Replacements in a minibinder against an Algoriphagus heavy-metal-associated domain-containing protein

The target was a heavy-metal-associated domain-containing protein from Algoriphagus, or possibly one domain of it.

Target sequence: MNLLSENIFPGDLGKTFLVNTNSQKDLTKIKDALTNLEQIDRVEIHAETYPVEISVFVNTLVPISLIEEKVFEIGCHALPKGPVIP

Starting binder sequence: MSFDQAEVKRLRVYVFMIREAFDEGLMSKKGLLRQVGDAREYINAVRAYLKTQERIAPSGRRRRMVRRYLRQVAEARRSLNRVEREIRAAS

Modelled complex:
């Protein structure tokens, strides 16, 4: 069963991912690629520690796998923090 | 991709990221061991979920699929154990 919990829900909470880069060049590419998607409102980057954290906020249901795939296309991994179903 | 498949893939990515961080010197030994601990808890949670899915599987096909995922979780745990040993042995 592909659960609805496999999605990022619209709202103020967003979904946080760990990414395996601290390069500003990579982080800029990731942010630009994600914010270019109409379904994504904004991406916040928290690069105080490694792995870097990005938080993705959406205006419609977006599969978590879409974020994972877009980041992988850039050459990095995005790992969702915690289980998809809390 | 099913929830089960996605969660197993994520475990493998986590172990890879820990290995990468160790090999590339991106985290302190203490930080790496914290990540190993977190990854182990996540592996344990996914394994427990899959064990329940195996127990309640409505068909032989579903049960065989769950067992395949359980084998992949075991592989991820072995990989995590290997990198932990290397981290602990590093000066």
């Amino acid at each position: 069963m592909n659960l609805l919990s496999e999605n990022i829900f619209p709202g103020d909470l967003g979904k946080t991912f760990l990414v395996n880069t601290n390069s500003q060049k990579d982080l800029t590419k990731i942010k630009d690629a994600l914010t270019n998607l109409e379904q994504i409102d904004r991406v916040e980057i928290h690069a105080e520690t490694y792995p870097v954290e990005i938080s993705v906020f959406v205006n419609t249901l977006v599969p978590i796998s879409l974020i994972e795939e877009k980041v992988f296309e850039i050459g990095c991994h995005a790992l969702p923090k915690g289980p998809v179903i809390p | 991709m099913s929830f089960d498949q996605a969660e197993v893939k994520r475990l493998r990515v986590y172990v890879f990221m820990i290995r990468e961080a160790f090999d590339e010197g991106l985290m302190s030994k203490k930080g790496l061991l914290r990540q190993v601990g977190d990854a182990r808890e996540y592996i344990n949670a996914v394994r427990a979920y899959l064990k329940t899915q195996e127990r309640i599987a409505p068909s032989g096909r579903r049960r065989r699929m769950v067992r395949r995922y359980l084998r992949q979780v075991a592989e991820a745990r072995r990989s995590l154990n290997r990198v932990e040993r290397e981290i602990r042995a590093a000066s």

All structures and outcomes below were predicted by computation, and none was tested in the laboratory.

Step 1. L26G was made in the starting design, at a binder loop leucine that rested against target Tyr50. The replacement was computed to be strongly unfavorable and was dropped. The variant could not be placed on the target with confidence. Glycine removes the side chain and loosens the backbone, and either change may have undone the contact with the tyrosine ring.

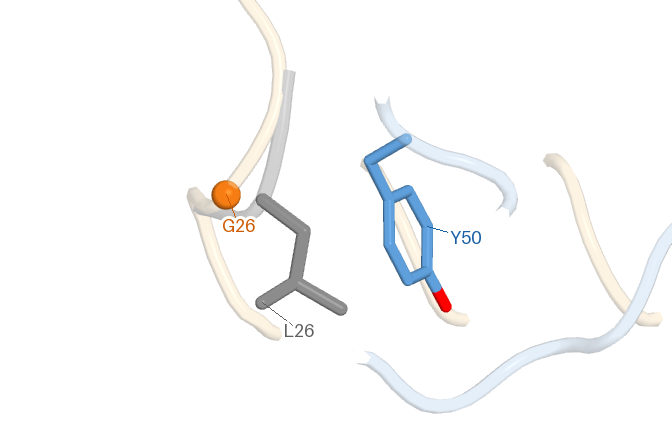
L26G beside target Tyr50, laid onto the earlier design's pose, with the old side chain in gray, the new residue in orange and the target in blue. In every panel, a dashed line is a polar contact in that particular model; the text goes by what most predictions agree on, which may be fewer bonds.

Step 2. A6Y/M17Y altered the binder's first helix, where Ala6 had no lasting contact and Met17 lay among target Leu18, Asn20 and Pro51. By the model, this variant was far less likely to bind than the starting design. No reliable binding arrangement emerged. A rigid tyrosine may have fitted poorly where a flexible methionine had been, although its effect could not be separated from that of A6Y.

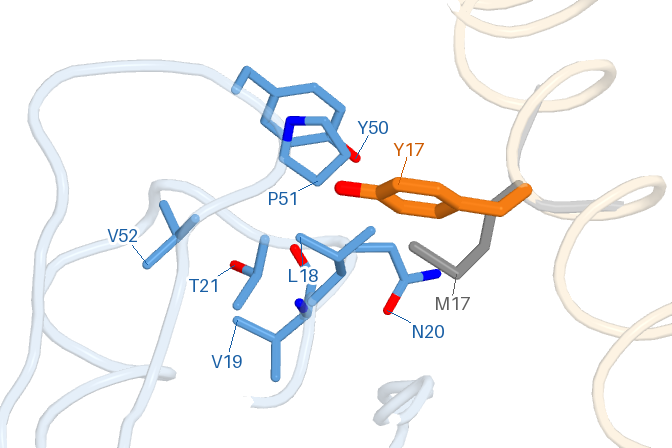
M17Y laid onto the earlier design's pose, among target residues including Leu18, Asn20 and Pro51.

Step 3. A6K/M27I changed the same binder alanine along with Met27, a loop residue touching target Tyr50. The pair was expected to reduce affinity, so the starting design stayed. Binder Lys6 formed a salt bridge with target Glu6, and Ile27 still met the tyrosine. Binder Met17 and Tyr42 also reached target Val19 and Pro83, respectively. These added contacts did not explain the decline.

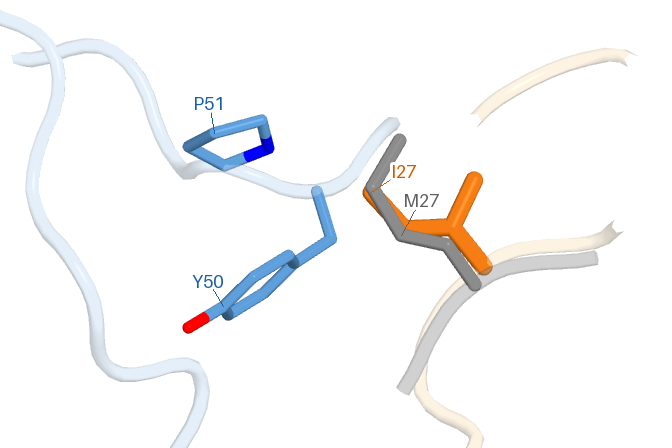
M27I with target Tyr50 and Pro51.

Step 4. A21W put tryptophan in place of a first-helix alanine that sat against target Tyr50. It was predicted to destabilize the complex greatly and was not kept. Binder Trp21 touched target Leu18, Tyr50 and Pro51, but the binder shifted. Its Met17 exchanged target Pro51 for Leu79, and new contacts appeared near the target's N-terminus. The indole was probably too large to fit without displacing the surrounding interface.

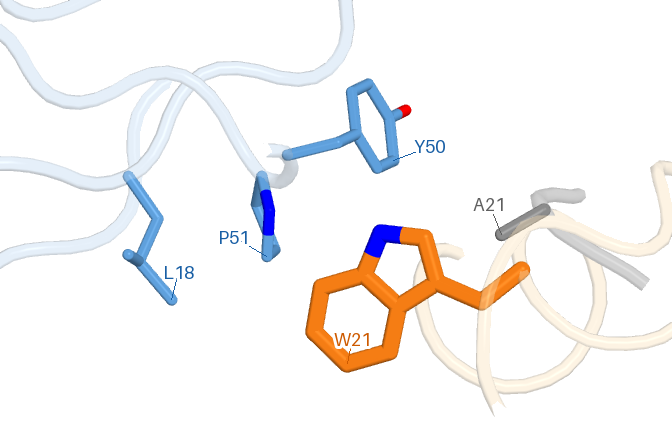
A21W with target Leu18, Tyr50 and Pro51.

Step 5. Y42N replaced a tyrosine in the binder's second helix that had no persistent partner on the target. The change was computed to be favorable, and the variant became the best design so far. Binder Asn42 settled against target Val84. The shorter side chain may have fitted beside this target loop more easily than the aromatic ring.

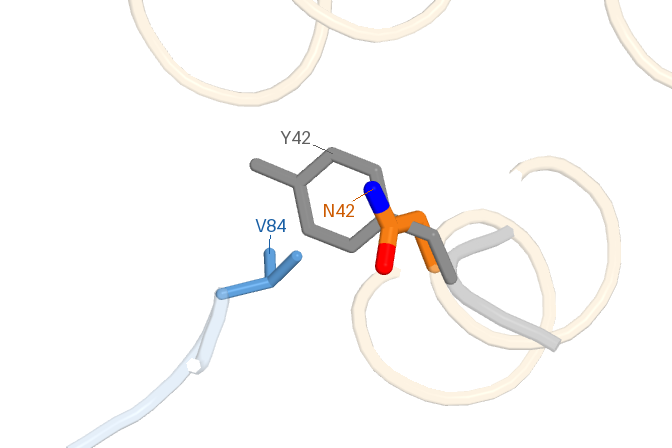
Y42N with target Val84.

Step 6. R10L/F16L was made in the design carrying Y42N. There, binder Arg10 formed salt bridges with target Glu6 and Glu68 and lay along Leu79 and Pro80, while binder Phe16 touched target His77. The two replacements were expected to hurt badly and were discarded. The model found no dependable placement for the binder. Loss of the charge pairing was a likely cause, though loss of the ring against the histidine could have contributed.

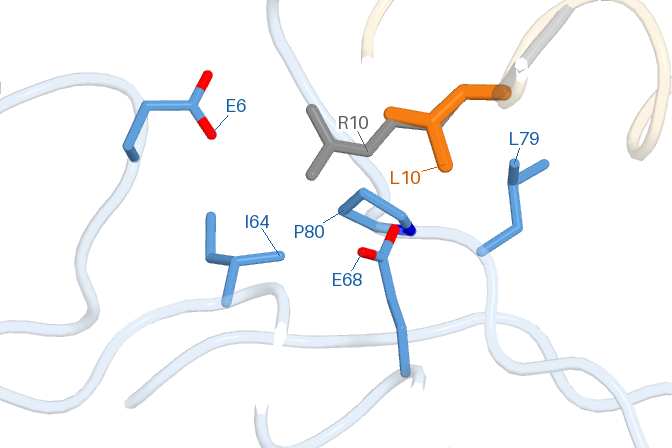
R10L laid onto the earlier design's pose, with target Glu6, Ile64, Glu68, Leu79 and Pro80.

Step 7. D4V/R10N changed binder Asp4, which had no regular contact, and Arg10, the partner of the two target glutamates. Binding was much less likely, by the model, than for the best design so far. The binder's position was again uncertain. Asparagine is polar but short and neutral, which suggested that polarity could not stand in for arginine's reach and charge. An effect of D4V remained possible.

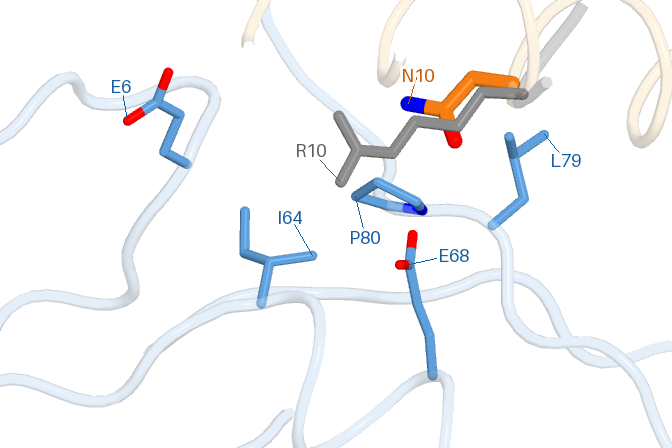
R10N with target Glu6, Ile64, Glu68, Leu79 and Pro80.

Step 8. Q35F replaced a second-helix glutamine that only grazed target Leu18. Predicted affinity was essentially unchanged, and the replacement was not adopted at this step. Binder Phe35 lay against target Leu18 and Pro51, while target Leu79 lost its contact with binder Arg10 and gained one with binder Met17. The added nonpolar packing evidently brought no clear net benefit by itself.

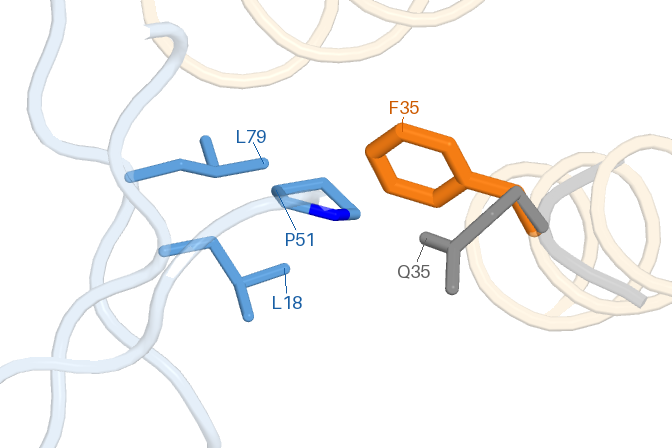
Q35F with target Leu18, Pro51 and Leu79.

Step 9. F3L/L26V changed binder Phe3, which contacted target Glu6 and Ile85, and binder Leu26, next to target Tyr50. Together they were predicted to destabilize the complex and were set aside. Binder Leu3 only brushed target Ser5 and Glu6, binder Val26 kept the tyrosine contact, and binder Glu7 picked up target Ile85. Thinner packing at position 3 was the more visible loss, but the smaller valine may have mattered too.

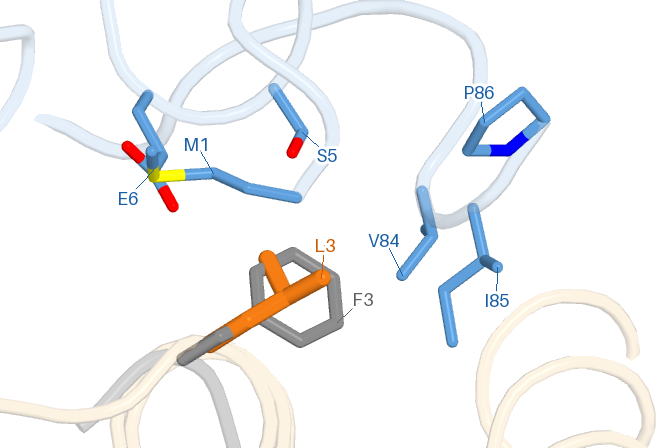
F3L among target residues including Ser5, Glu6 and Ile85.

Step 10. Y14F removed the hydroxyl from a first-helix tyrosine resting on target Leu79. This was computed to be about neutral, leaving the best design so far in place. Binder Phe14 kept the leucine contact, and binder Glu7 and Met17 gained contacts with target Val84 and Leu79, respectively. The hydroxyl appeared to contribute little against this nonpolar partner.

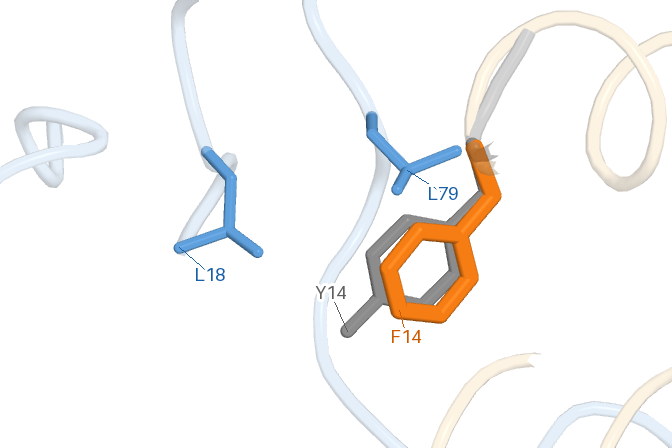
Y14F with target Leu18 and Leu79.

Step 11. E7D/L26E altered binder Glu7, which lay near the like charge of target Glu6, and binder Leu26, against target Tyr50. The combination was expected to reduce affinity sharply and was rejected. Binder Asp7 made only glancing contact with target Leu4 and Val84. Binder Glu26 stayed by the tyrosine and hydrogen-bonded to target Asn22, but the whole binder moved. Its Phe3 lost target Glu6, its Met27 lost target Pro51, and its Asn42 traded packing against target Val84 for a hydrogen bond to that residue's backbone. A charge in the nonpolar loop contact may have driven the shift, although neither replacement was tried alone.

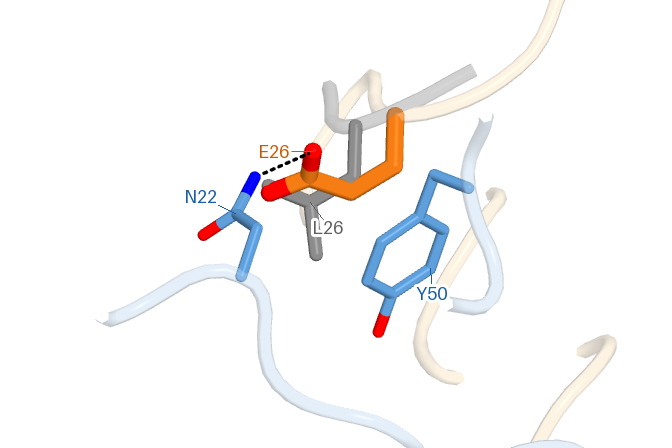
L26E with target Asn22 and Tyr50.

Step 12. F3I/R10A replaced binder Phe3, which met target Glu6 and Ile85, and binder Arg10, which paired with target Glu6 and Glu68. The result was computed to be highly unfavorable and was not carried forward. No well-defined complex was obtained. Losing the aromatic contact and the salt bridges together probably left this end of the first helix poorly anchored.

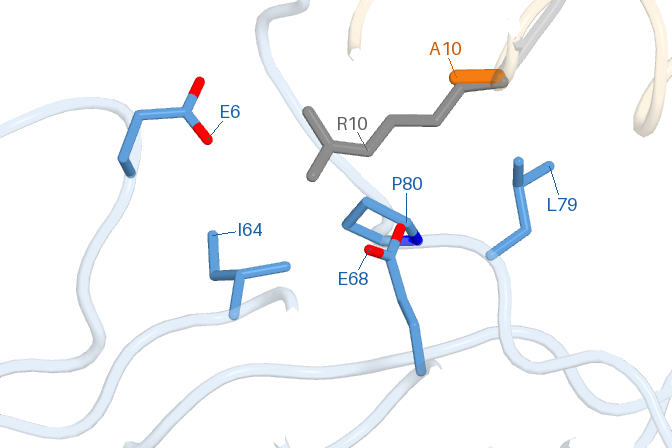
R10A laid onto the earlier design's pose, with target Glu6, Ile64, Glu68, Leu79 and Pro80.

Step 13. R10L/M27H changed the binder's salt-bridging arginine and its Met27, which lay against target Tyr50 and Pro51. Relative to the best design so far, the pair was predicted to destabilize the complex severely. The binder's placement was too uncertain to assign contacts. The resemblance to step 6 pointed toward the shared R10L, without showing whether histidine was tolerated at position 27.

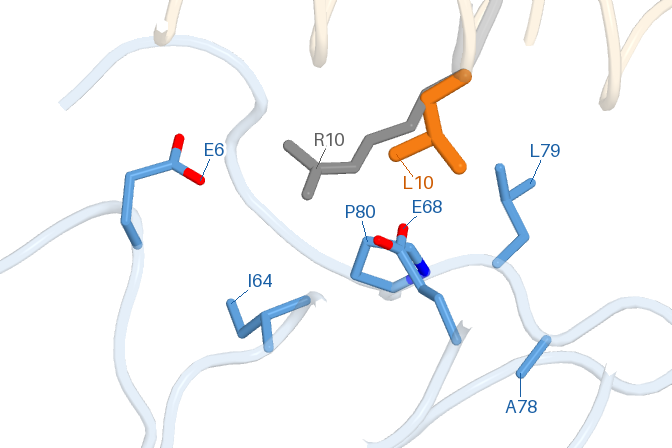
R10L laid onto the earlier design's pose, among target residues including Glu6, Glu68, Leu79 and Pro80.

Step 14. Y14H/Q35F replaced binder Tyr14, on target Leu79, and binder Gln35, at the edge of target Leu18. This pair was expected to enhance affinity, and both replacements joined Y42N in the best design so far. Binder His14 kept the contact with target Leu79, and binder Phe35 covered target Leu18 and Pro51. As in step 8, binder Met17 took over from Arg10 against target Leu79. Since Q35F alone had been about neutral, the gain seemed to require His14, either by itself or with Phe35. The contacts did not reveal why.

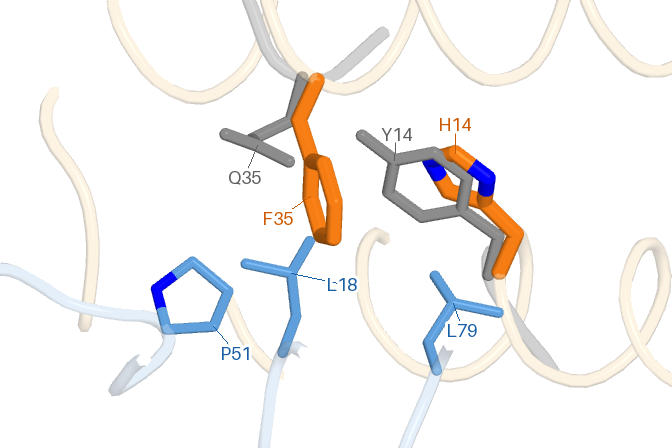
Y14H/Q35F with target Leu18, Pro51 and Leu79.

Step 15. R10N/N42E was made in this updated design. Binder Arg10 paired with target Glu68 and touched Pro80, and binder Asn42 met target Val84. By the model, the variant was far less likely to bind, and it was dropped. Binder Asn10 retained the proline contact but had no salt bridge, Glu42 scarcely reached the valine, and binder Phe3 lost target Glu6. The result was consistent with a need for arginine, though the weaker contact at position 42 may have added to the cost.

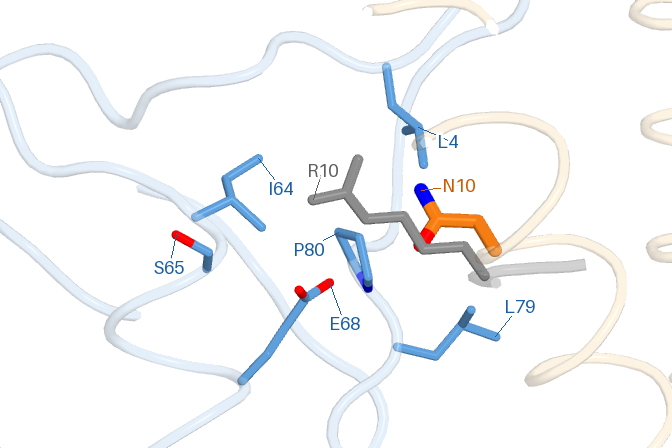
R10N among target residues including Glu68, Leu79 and Pro80.

Step 16. N42Y restored the starting tyrosine in place of the binder asparagine that touched target Val84. The reversal was expected to hurt, so asparagine stayed. Binder Tyr42 again found no lasting contact. This agreed with step 5 and suggested that asparagine's fit beside the valine remained useful after the changes at positions 14 and 35.

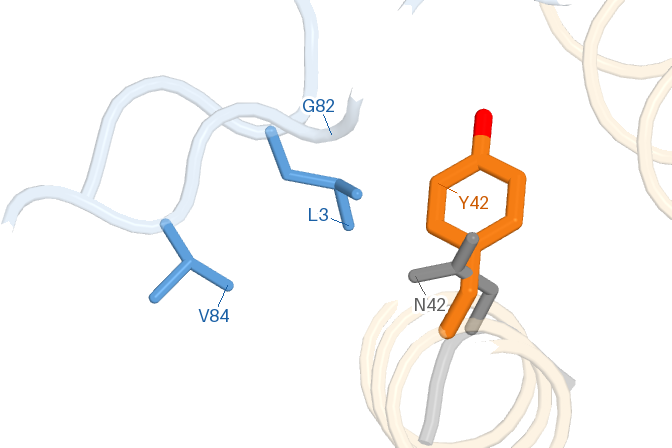
N42Y with target Leu3, Gly82 and Val84.

Step 17. M17F/V46W enlarged two binder residues. Met17 lay among target Leu18, Asn20, Pro51 and Leu79, while binder Val46 only skimmed target Val84 and Ile85. The pair was computed to be unfavorable and was not retained. Binder Phe17 kept the methionine's partners and added target Val19 and His77. Binder Trp46 hydrogen-bonded to the backbone of target Val84 and lay against that residue and Pro86. The broader contact did not account for the outcome, though one or both rigid rings may have been awkward to accommodate.

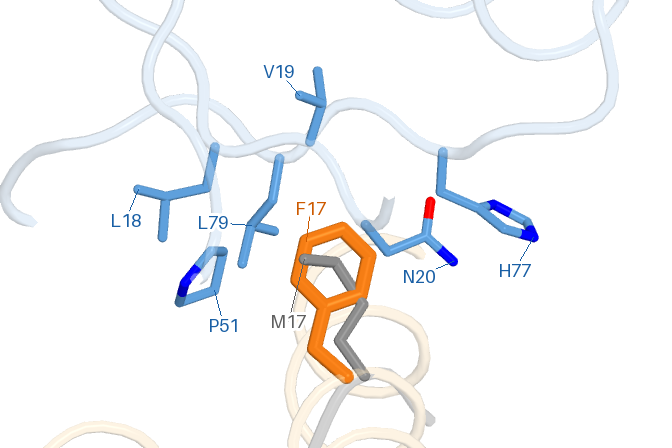
M17F with target Leu18, Val19, Asn20, Pro51, His77 and Leu79.

The best design overall was that of step 14, carrying Y14H/Q35F/Y42N. By the model, it was far more likely to bind than the starting design, and its interface was predicted with confidence.

Final binder sequence: MSFDQAEVKRLRVHVFMIREAFDEGLMSKKGLLRFVGDARENINAVRAYLKTQERIAPSGRRRRMVRRYLRQVAEARRSLNRVEREIRAAS

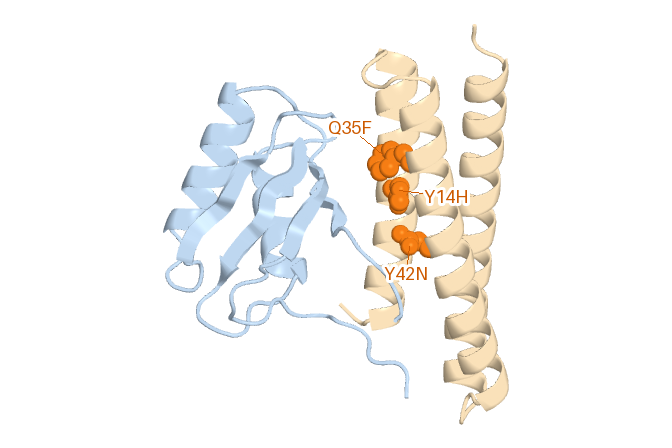
The whole final complex, with the target in pale blue, the binder in pale orange and the side chains that differ from the start as orange spheres.

The predictions favored a binder whose first helix combined a long, positive side chain with broad, mostly nonpolar packing. Binder Arg10 supplied the charge opposite target Glu68, and every variant lacking it fared far worse, although each also carried a second replacement. Binder Val13, His14 and Phe16 covered the patch formed by target His77 and Leu79, and binder Glu20 hydrogen-bonded to target Asn20. Judging from paired replacements, binder position 3 preferred an aromatic ring, and position 17 preferred flexible methionine among target Leu18, Asn20, Pro51 and Leu79.

Beyond that helix, the predictions favored nonpolar binder Leu26 and Met27 against target Tyr50, and a compact, neutral Asn42 beside target Val84. Binder Phe35, over target Leu18 and Pro51, was part of a gain only alongside His14. The changes to avoid were removal of binder Arg10, glycine and probably a negative charge at position 26, tryptophan at position 21, tyrosine at position 42 and probably aromatic rings at position 17. Extra contacts alone were a poor guide to predicted affinity, especially when the binder shifted as it made them.